Target, a DUF2017 domain-containing protein from an Actinomycetes bacterium: MSEPFRRVPEGISIDLPDPLRTWLAEQARAAATDAVQMEHPVHRRLLGPIDPSQDHDDPVTELQRQFGVEGSLGVLIETAHESLLSEVQAEEWIRALQLILAATAARLAITDEETLSRLSEENAEIVTTLQAGISLMIDALDA

Starting design, a 77-residue minibinder: MPEMSREDRRKFRRALRYYVENLKLGNYPNVDEDELEEIYDTLMELKEKYPGEIERDYPEVYDQMIEAVARYRRRRR

Co-folded model of the target and the binder:
Amino acid sequence: MSEPFRRVPEGISIDLPDPLRTWLAEQARAAATDAVQMEHPVHRRLLGPIDPSQDHDDPVTELQRQFGVEGSLGVLIETAHESLLSEVQAEEWIRALQLILAATAARLAITDEETLSRLSEENAEIVTTLQAGISLMIDALDA
Amino acid sequence: MPEMSREDRRKFRRALRYYVENLKLGNYPNVDEDELEEIYDTLMELKEKYPGEIERDYPEVYDQMIEAVARYRRRRR
């Protein structure tokens, strides 16, 4: 089996099945949509205040965080079917995959080791796949 | 506004990979004590150097990484 992410002179090559690429783009879109809905668990997980004892961040920080989340998810969405990423785009993929993982954890109410251990086999596989994707992209960037 | 340097981003990625492979959500299957101490020092240095920035880019997971490393260190001491 070929490597999903591999360092090449021009950047990072991507060798993923098209269904997985489409699925990742869908997850990124869902995370972005859910994050802007203040009542959604994903909003709290992605955009909740940096200091959890506070009700909210200051308005400038809130806007910067929202743009950062939307930006990283947007890079993954726009490049999901590319065969080659620049180094900057690969960095954004790592951020996007972490945001998708956090959004998934919010939807599944994963807060600790106990709640993680109660996941169905299917949901545990989703979490493991996202974690593997992050680790493999880091390996490629650091090669 | 200070951005993480390329070198510091690489250090953070190393810590993130270590967490993902060894420490995620309290799972400690292959812990190397010397590497754990290095990862902890790295995370503390980056938190002080870039307050709030890593949490902005990696919501929730950064605190989980620090807590997981700290918890494991306490148990080993």
């Amino acid at each position: 089996m070929s490597e999903p992410f591999r360092r090449v002179p021009e950047g990072i090559s991507i060798d993923l099945p098209d269904p997985l690429r489409t699925w990742l783009a869908e997850q990124a879109r869902a995370a972005a949509t859910d994050a802007v809905q203040m009542e959604h668990p994903v909003h709290r997980r992605l955009l909740g205040p940096i200091d959890p004892s506070q009700d909210h961040d200051d308005p400038v920080t809130e806007l910067q965080r929202q743009f950062g989340v939307e930006g990283s998810l947007g890079v993954l969405i726009e490049t999901a079917h590319e065969s080659l990423l620049s180094e900057v785009q690969a960095e954004e993929w790592i951020r996007a995959l972490q945001l998708i993982l956090a959004a998934t954890a919010a939807r599944l109410a994963i807060t600790d080791e106990e709640t993680l251990s109660r996941l169905s086999e299917e949901n545990a596989e989703i979490v493991t796949t996202l974690q593997a994707g992050i680790s493999l992209m880091i390996d490629a960037l650091d090669a | 506004m200070p951005e993480m340097s390329r070198e510091d981003r690489r250090k953070f990625r190393r810590a993130l990979r270590y967490y993902v492979e060894n420490l995620k959500l309290g799972n400690y299957p292959n812990v190397d004590e010397d590497e754990l101490e290095e990862i902890y020092d790295t995370l503390m240095e980056l938190k002080e150097k870039y307050p709030g920035e890593i949490e902005r880019d990696y919501p929730e997971v950064y605190d989980q990484m620090i807590e997981a490393v700290a918890r494991y260190r306490r148990r080993r001491r």

The site was largely helical. The binder's first helix lay against the target's stretch from Gln131 to Asp142 and reached Glu91, while the loop after it touched the target's Ile110 and Leu116. The binder's third and fourth helices met the target's Arg45, Ile50, Arg65, Arg95 and Gln98. All structures and outcomes here were computed, with each verdict resting on a score of the modelled interface rather than on an experiment.

## Mutant 1: position 60

Glu60→Gln was predicted to improve binding. In the binder's fourth helix, Glu60 had packed against the target's Arg45 and formed a salt bridge with it. Glutamine, similar in shape but uncharged, kept only the packing. The ion pair was evidently dispensable, though the contacts did not explain the gain. This mutant became the best design so far.

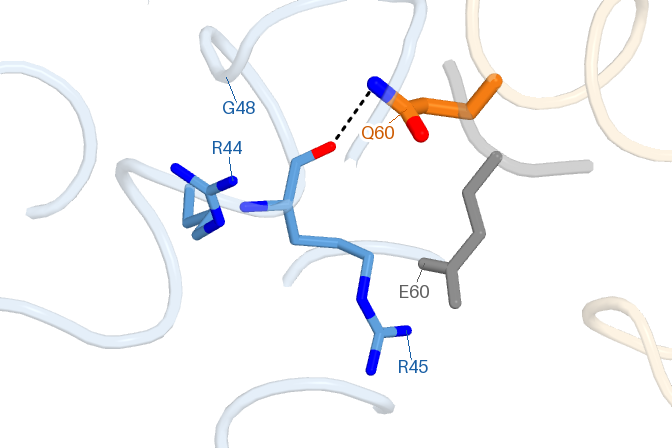
Glu60→Gln beside the target's Arg44, Arg45 and Gly48, with the old side chain gray, the new one orange and target residues blue. Here and below, any dashes link polar atoms that lie close in one sampled model; the text counts only contacts that most of the models share.

## Mutant 2: positions 17 and 56

Arg17→Tyr + Arg56→Ser was far inferior by the score, and no reliable pose emerged. Arg17, in the first helix, had rested on the target's Ile138 and paired with Asp139; Arg56, in the third, had touched the target's Gln64. Tyrosine cannot supply the charge for that pairing, a plausible cause, but either replacement could have been responsible. Neither was kept.

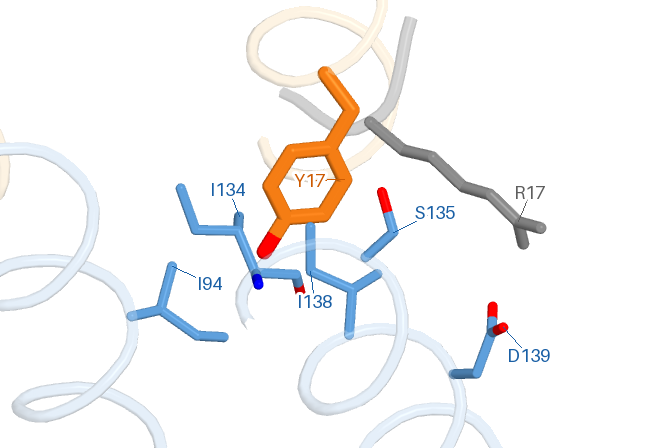
Arg17→Tyr, laid onto the earlier pose, near the target's Ser135, Ile138 and Asp139.

## Mutant 3: position 17

Arg17→Lys was predicted to be harmless, with no clear gain, and was not adopted. Lysine reproduced both the packing on the target's Ile138 and the salt bridge to Asp139. A flexible chain with a positive tip seemed sufficient here.

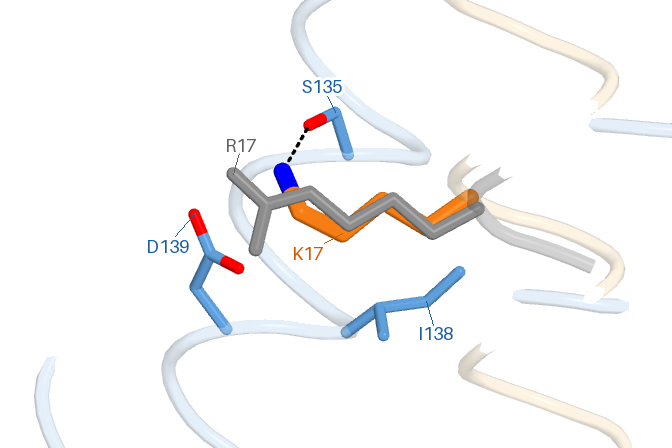
Arg17→Lys with the target's Ser135, Ile138 and Asp139.

## Mutant 4: positions 10, 17 and 27

Arg10→Lys + Arg17→Lys + Asn27→Asp left predicted binding about the same. Lys10 lay against the target's Asp142 as arginine had, and Lys17 kept the Asp139 salt bridge while adding a hydrogen bond to the target's Ser135. In the binder's loop, Asp27 only grazed the target's Glu113, a like-charged residue that asparagine had packed against. Small gains and losses may have cancelled, and the set was dropped.

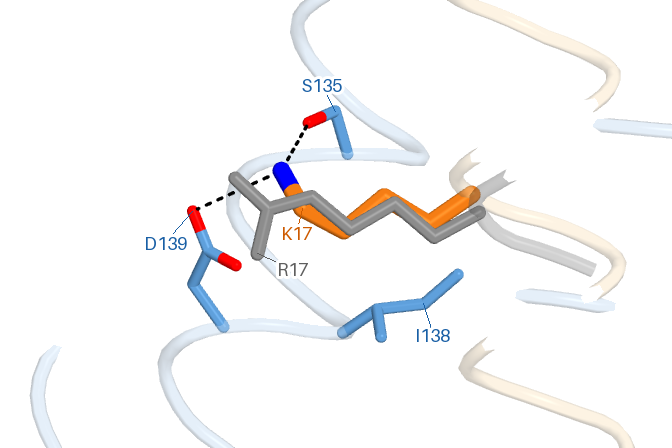
Arg17→Lys against the target's Ser135, Ile138 and Asp139.

## Mutant 5: position 61

Val61→Leu made no real difference to the score. Both hydrophobic side chains reached from the fourth helix to the target's Gln98, so the extra length found no new partner. Elsewhere, the binder's Lys24 gained a hydrogen bond to that glutamine, and its Arg56 left the target's Gln64. The best design so far stood.

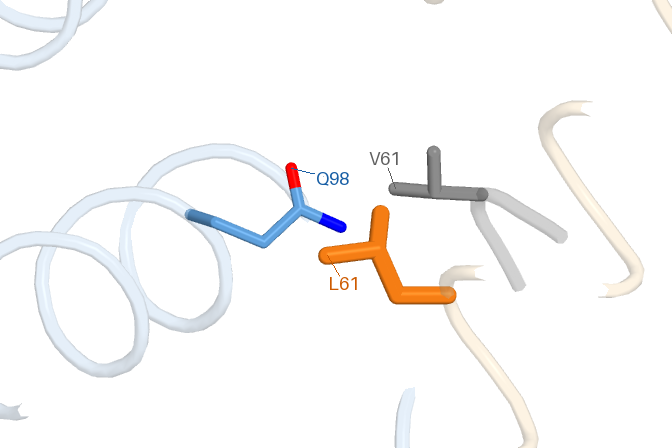
Val61→Leu next to the target's Gln98.

## Mutant 6: position 24

Lys24→Thr was predicted to be neutral and was set aside. From the loop after the first helix, lysine had only brushed the target's Gln131, and threonine made equally faint contact with Arg45, Gln98 and Leu101. Neither side chain appeared to contribute much.

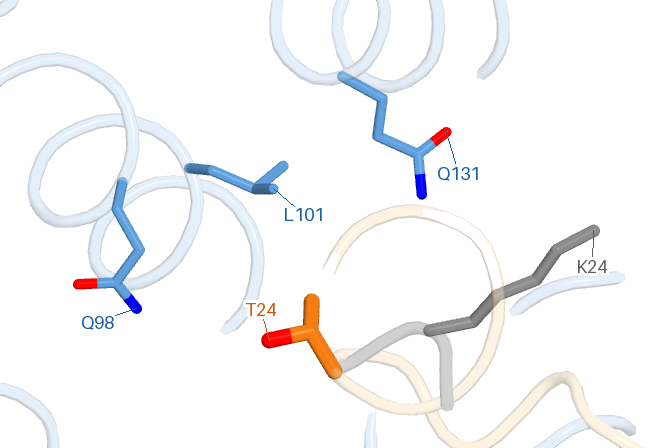
Lys24→Thr among the target's Gln98, Leu101 and Gln131.

## Mutant 7: position 9

Arg9→His was predicted to impair binding severely and was discarded. Arg9, in the first helix, had formed a salt bridge with the target's Glu91. Histidine is shorter and mostly uncharged, so it would be a poor substitute in that pair. With no trustworthy pose for the mutant, however, the cause remained uncertain.

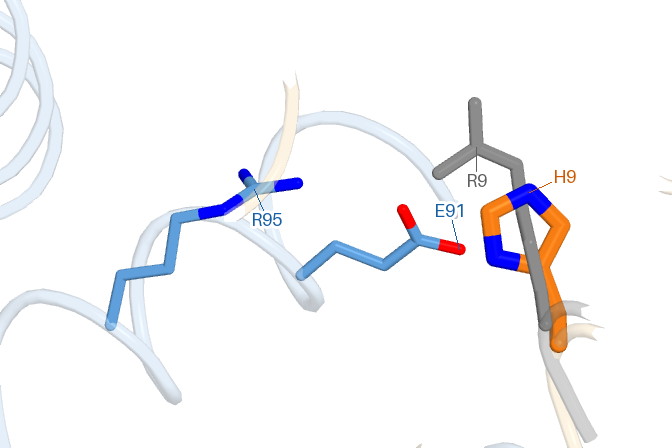
Arg9→His near the target's Glu91 and Arg95.

## Mutant 8: positions 21, 24 and 59

Glu21→Leu + Lys24→Glu + Pro59→Gly was far superior by the score and became the best design so far. Where Lys24 had hardly touched the target, Glu24 hydrogen-bonded to Gln98, packed on Leu101 and bonded through its own backbone to Arg45. Leu21, in the first helix, traded a faint contact with the target's Ser135 for packing on Gln131. Gly59, in the loop before the fourth helix, gave up proline's contact with the target's Arg65.

The binder's Leu25 also gained a main-chain hydrogen bond with the target's Asp112. Better anchoring of this loop was a likely source of the gain, although no single replacement could be credited. The salt bridge between binder Arg9 and target Glu91 disappeared, so this arrangement did not require it.

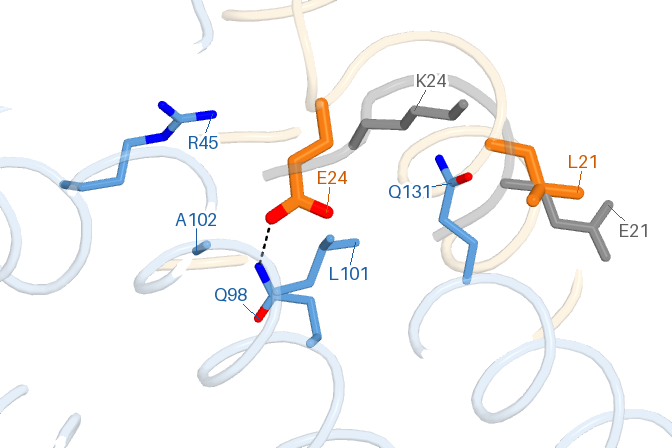
Lys24→Glu and Glu21→Leu, with the old binder laid onto the new pose, near the target's Arg45, Gln98, Leu101 and Gln131.

## Mutant 9: positions 10 and 24

The mutant Arg10→Thr + Glu24→Trp was predicted to bind worse and was not kept. The short threonine scarcely reached the target's Asp142. Tryptophan covered the target's Leu101, Ala105 and Val127 but lacked glutamate's hydrogen bonds, and the binder's Leu25 lost its bond to the target's Asp112. Added hydrophobic contact apparently did not repay these losses.

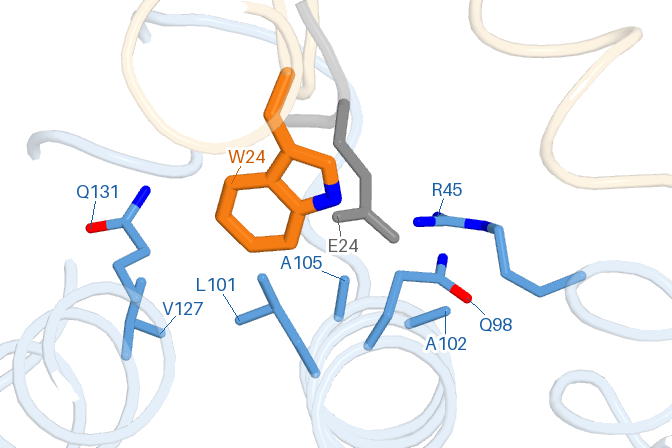
Glu24→Trp among the target's Arg45, Gln98, Leu101, Ala105 and Val127.

## Mutant 10: positions 16, 24 and 63

Leu16→Tyr + Glu24→Gly + Asp63→Thr was predicted to weaken binding greatly. In the first helix, Tyr16 packed against the target's Ile94, Gln98, Ile134 and Ile138, where leucine had just grazed Ile94. Thr63, in the fourth helix, preserved the contact with the target's Ile50. Gly24 made no lasting contact, and that loss may have outweighed the new packing, though tyrosine's bulk could also have been a burden. All three were dropped.

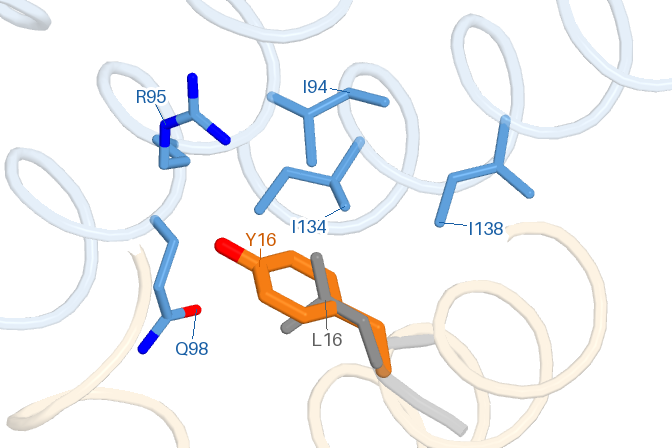
Leu16→Tyr facing the target's Ile94, Gln98, Ile134 and Ile138.

## Mutant 11: positions 24 and 27

Glu24→Asn + Asn27→Lys proved inferior by the score and was rejected. Asparagine, shorter than glutamate and neutral, only skimmed the target's Gln98, Leu101 and Gln131, suggesting that polarity alone was not enough at this position. Lys27 stayed on the target's Leu116 but lost Glu113, despite their opposite charges.

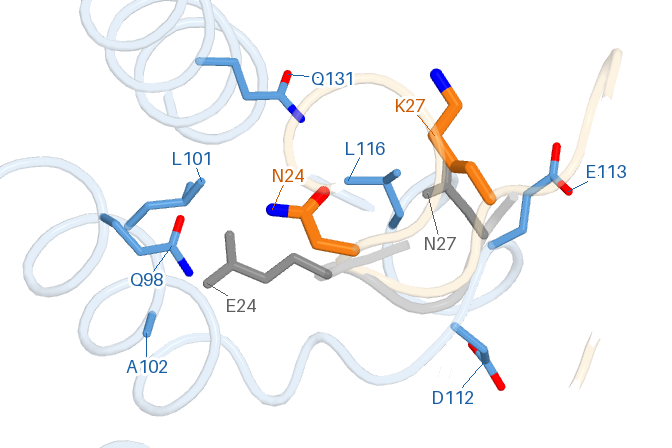
Glu24→Asn and Asn27→Lys near the target's Gln98, Leu101, Glu113 and Leu116.

## Mutant 12: positions 19 and 21

Tyr19→Leu + Leu21→Tyr, both in the first helix, was predicted to be very harmful. Leu19 lost tyrosine's slight contact with the target's Gln98. Tyr21 packed on the target's Gln131 and Ser135 and hydrogen-bonded to the Gln131 backbone. However, the binder's Glu24 came off the target's Leu101, and Asn27 came off Glu113. The loop may have been displaced, though the contacts hardly explained so large a drop. The pair was not retained.

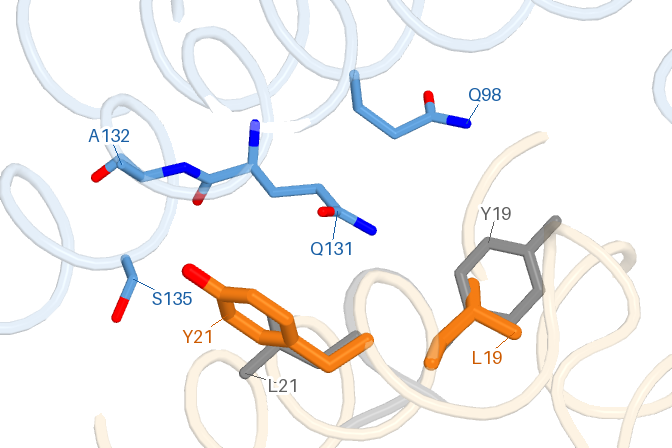
Leu21→Tyr and Tyr19→Leu with the target's Gln98, Gln131 and Ser135.

## Mutant 13: positions 17 and 61

Arg17→Lys + Val61→Leu was predicted to strengthen binding, and both replacements were carried forward. Lys17 lost arginine's hydrogen bond to the backbone of the target's Ser135 but kept the packing and the Asp139 salt bridge. Leu61 packed on the target's Gln98, which valine by now scarcely reached. The binder's Glu55 also gained a salt bridge to the target's Arg65, and its Gln64 met Ile50. Each replacement had been neutral alone in an earlier design, so the benefit presumably depended on their combination or on the changes adopted since.

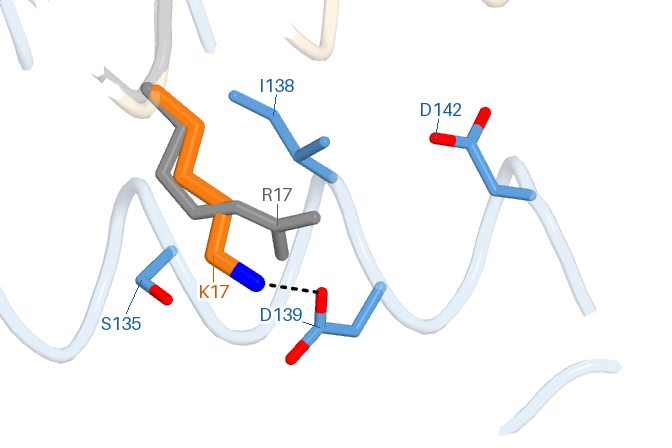
Arg17→Lys alongside the target's Ser135, Ile138, Asp139 and Asp142.

## Mutant 14: positions 21, 57 and 63

With Leu21→Asn + Asp57→Gln + Asp63→Gln, the design was predicted to bind worse. Asp57, in the third helix, had held the target's Arg95 by a salt bridge, packing and a backbone hydrogen bond; Gln57 had no steady partner. Gln63 stayed on the target's Ile50 but lost the salt bridge to Arg65. Removing acids opposite these arginines probably cost more than Asn21 gained by hydrogen-bonding to the target's Ser135. The set was discarded.

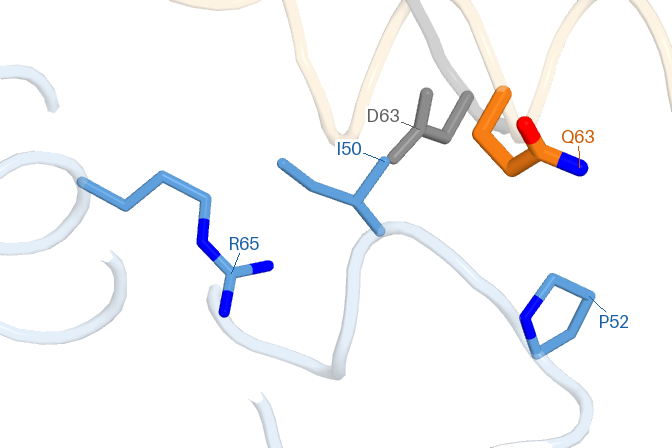
Asp63→Gln near the target's Ile50, Pro52 and Arg65.

## Mutant 15: positions 10 and 55

Arg10→Glu + Glu55→Tyr was predicted to impair binding and was not adopted. Glu10 put a negative charge close to the target's Asp142, while Tyr55, in the third helix, gave up the salt bridge to the target's Arg65 without finding another partner. The binder's Asp57 also lost its ion pair with Arg95. Poorer charge matching in both regions was a reasonable explanation.

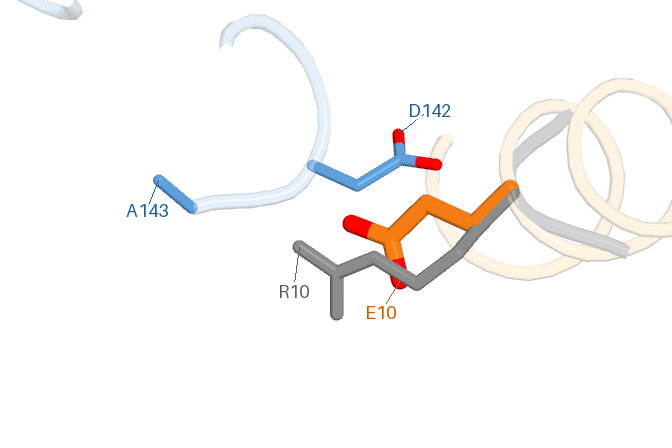
Arg10→Glu beside the target's Asp142 and Ala143.

## Mutant 16: positions 10, 25 and 57

By the score, Arg10→Tyr + Leu25→Ile + Asp57→Lys was far inferior. Tyr10 still lay against the target's Asp142. The β-branched Ile25 settled on the target's Leu101 and Leu116, abandoning Ile110 and the main-chain bond to Asp112. Lys57, now sharing the charge of the target's Arg95, left it and only brushed Glu91. The shifted loop and the reversed charge may both have mattered, and none of the replacements was kept.

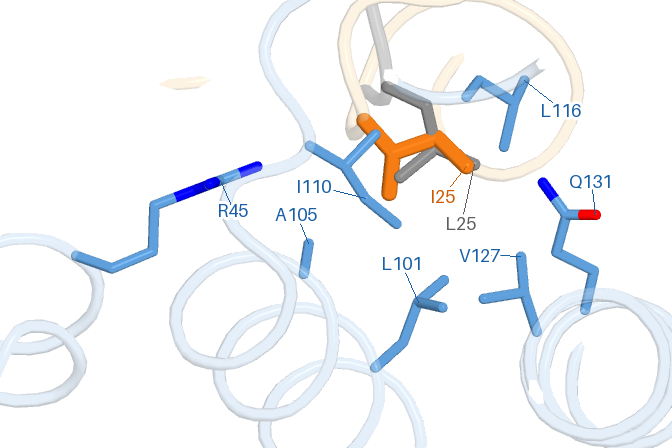
Leu25→Ile among the target's Leu101, Ile110 and Leu116.

## Mutant 17: positions 16, 24 and 67

Leu16→Asp + Glu24→Arg + Glu67→Pro was predicted to bind far worse, gave no dependable pose and was rejected. Each replacement carried a chemical risk. Asp16 brought charge toward the target's hydrophobic Ile94 and Ile138, and Arg24 put a cation where glutamate had sat near the target's Arg45. Pro67 could have distorted the fourth helix where Glu67 had rested on the target's Ile50. Their effects could not be separated.

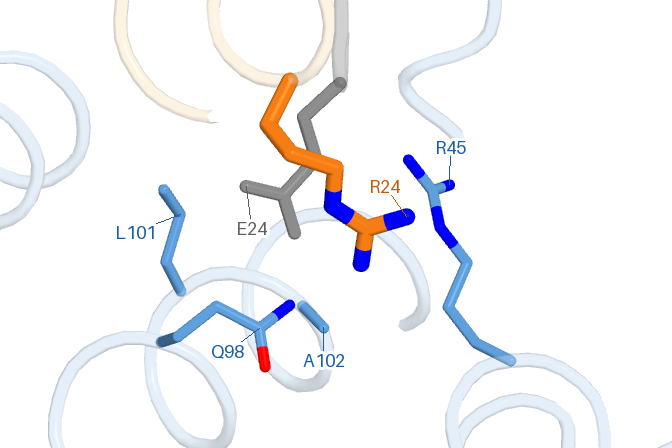
Glu24→Arg, laid onto the earlier pose, near the target's Arg45, Gln98 and Leu101.

## The overall best design

Mutant 13 was the best overall, with a confidently modelled interface and a score far superior to that of the starting design. It carried Arg17→Lys + Glu21→Leu + Lys24→Glu + Pro59→Gly + Glu60→Gln + Val61→Leu.

Final sequence: MPEMSREDRRKFRRALKYYVLNLELGNYPNVDEDELEEIYDTLMELKEKYPGEIERDYGQLYDQMIEAVARYRRRRR

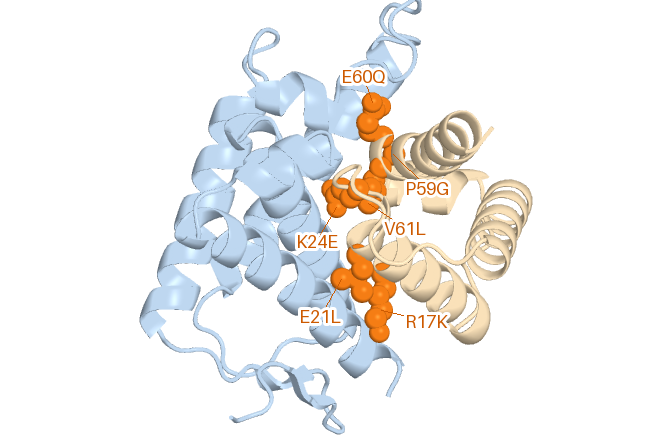
The final complex, with the target pale blue, the binder pale orange and the side chains that differ from the start as orange spheres.

## What the target wants

Along the binder's first helix, the predictions favored long, positive side chains at positions 10, 13 and 17, facing the target's Glu91, Asp139 and Asp142. Those at 13 and 17 also packed on the target's Ile138, and the hydrophobic Val20 covered Gln131 and Ile134. In the binder's loop, they favored glutamate at 24, against the target's Arg45, Gln98 and Leu101, and leucine at 25, against Ile110 and Asp112.

In the third and fourth helices, the preference was for acids at binder positions 55, 57 and 63, opposite the target's Arg65 and Arg95. Neutral glutamine suited position 60, by the target's Leu46, Leu47 and Gly48, and leucine suited position 61, on its Gln98.

The predictions argued against histidine at binder position 9, replacing Glu24, removing those acids, and bringing like charges together. Designs that introduced aromatic side chains also fared worse, even when they added packing. Apart from His9, these warnings came from mutants with several replacements, so they apply less surely to any single residue.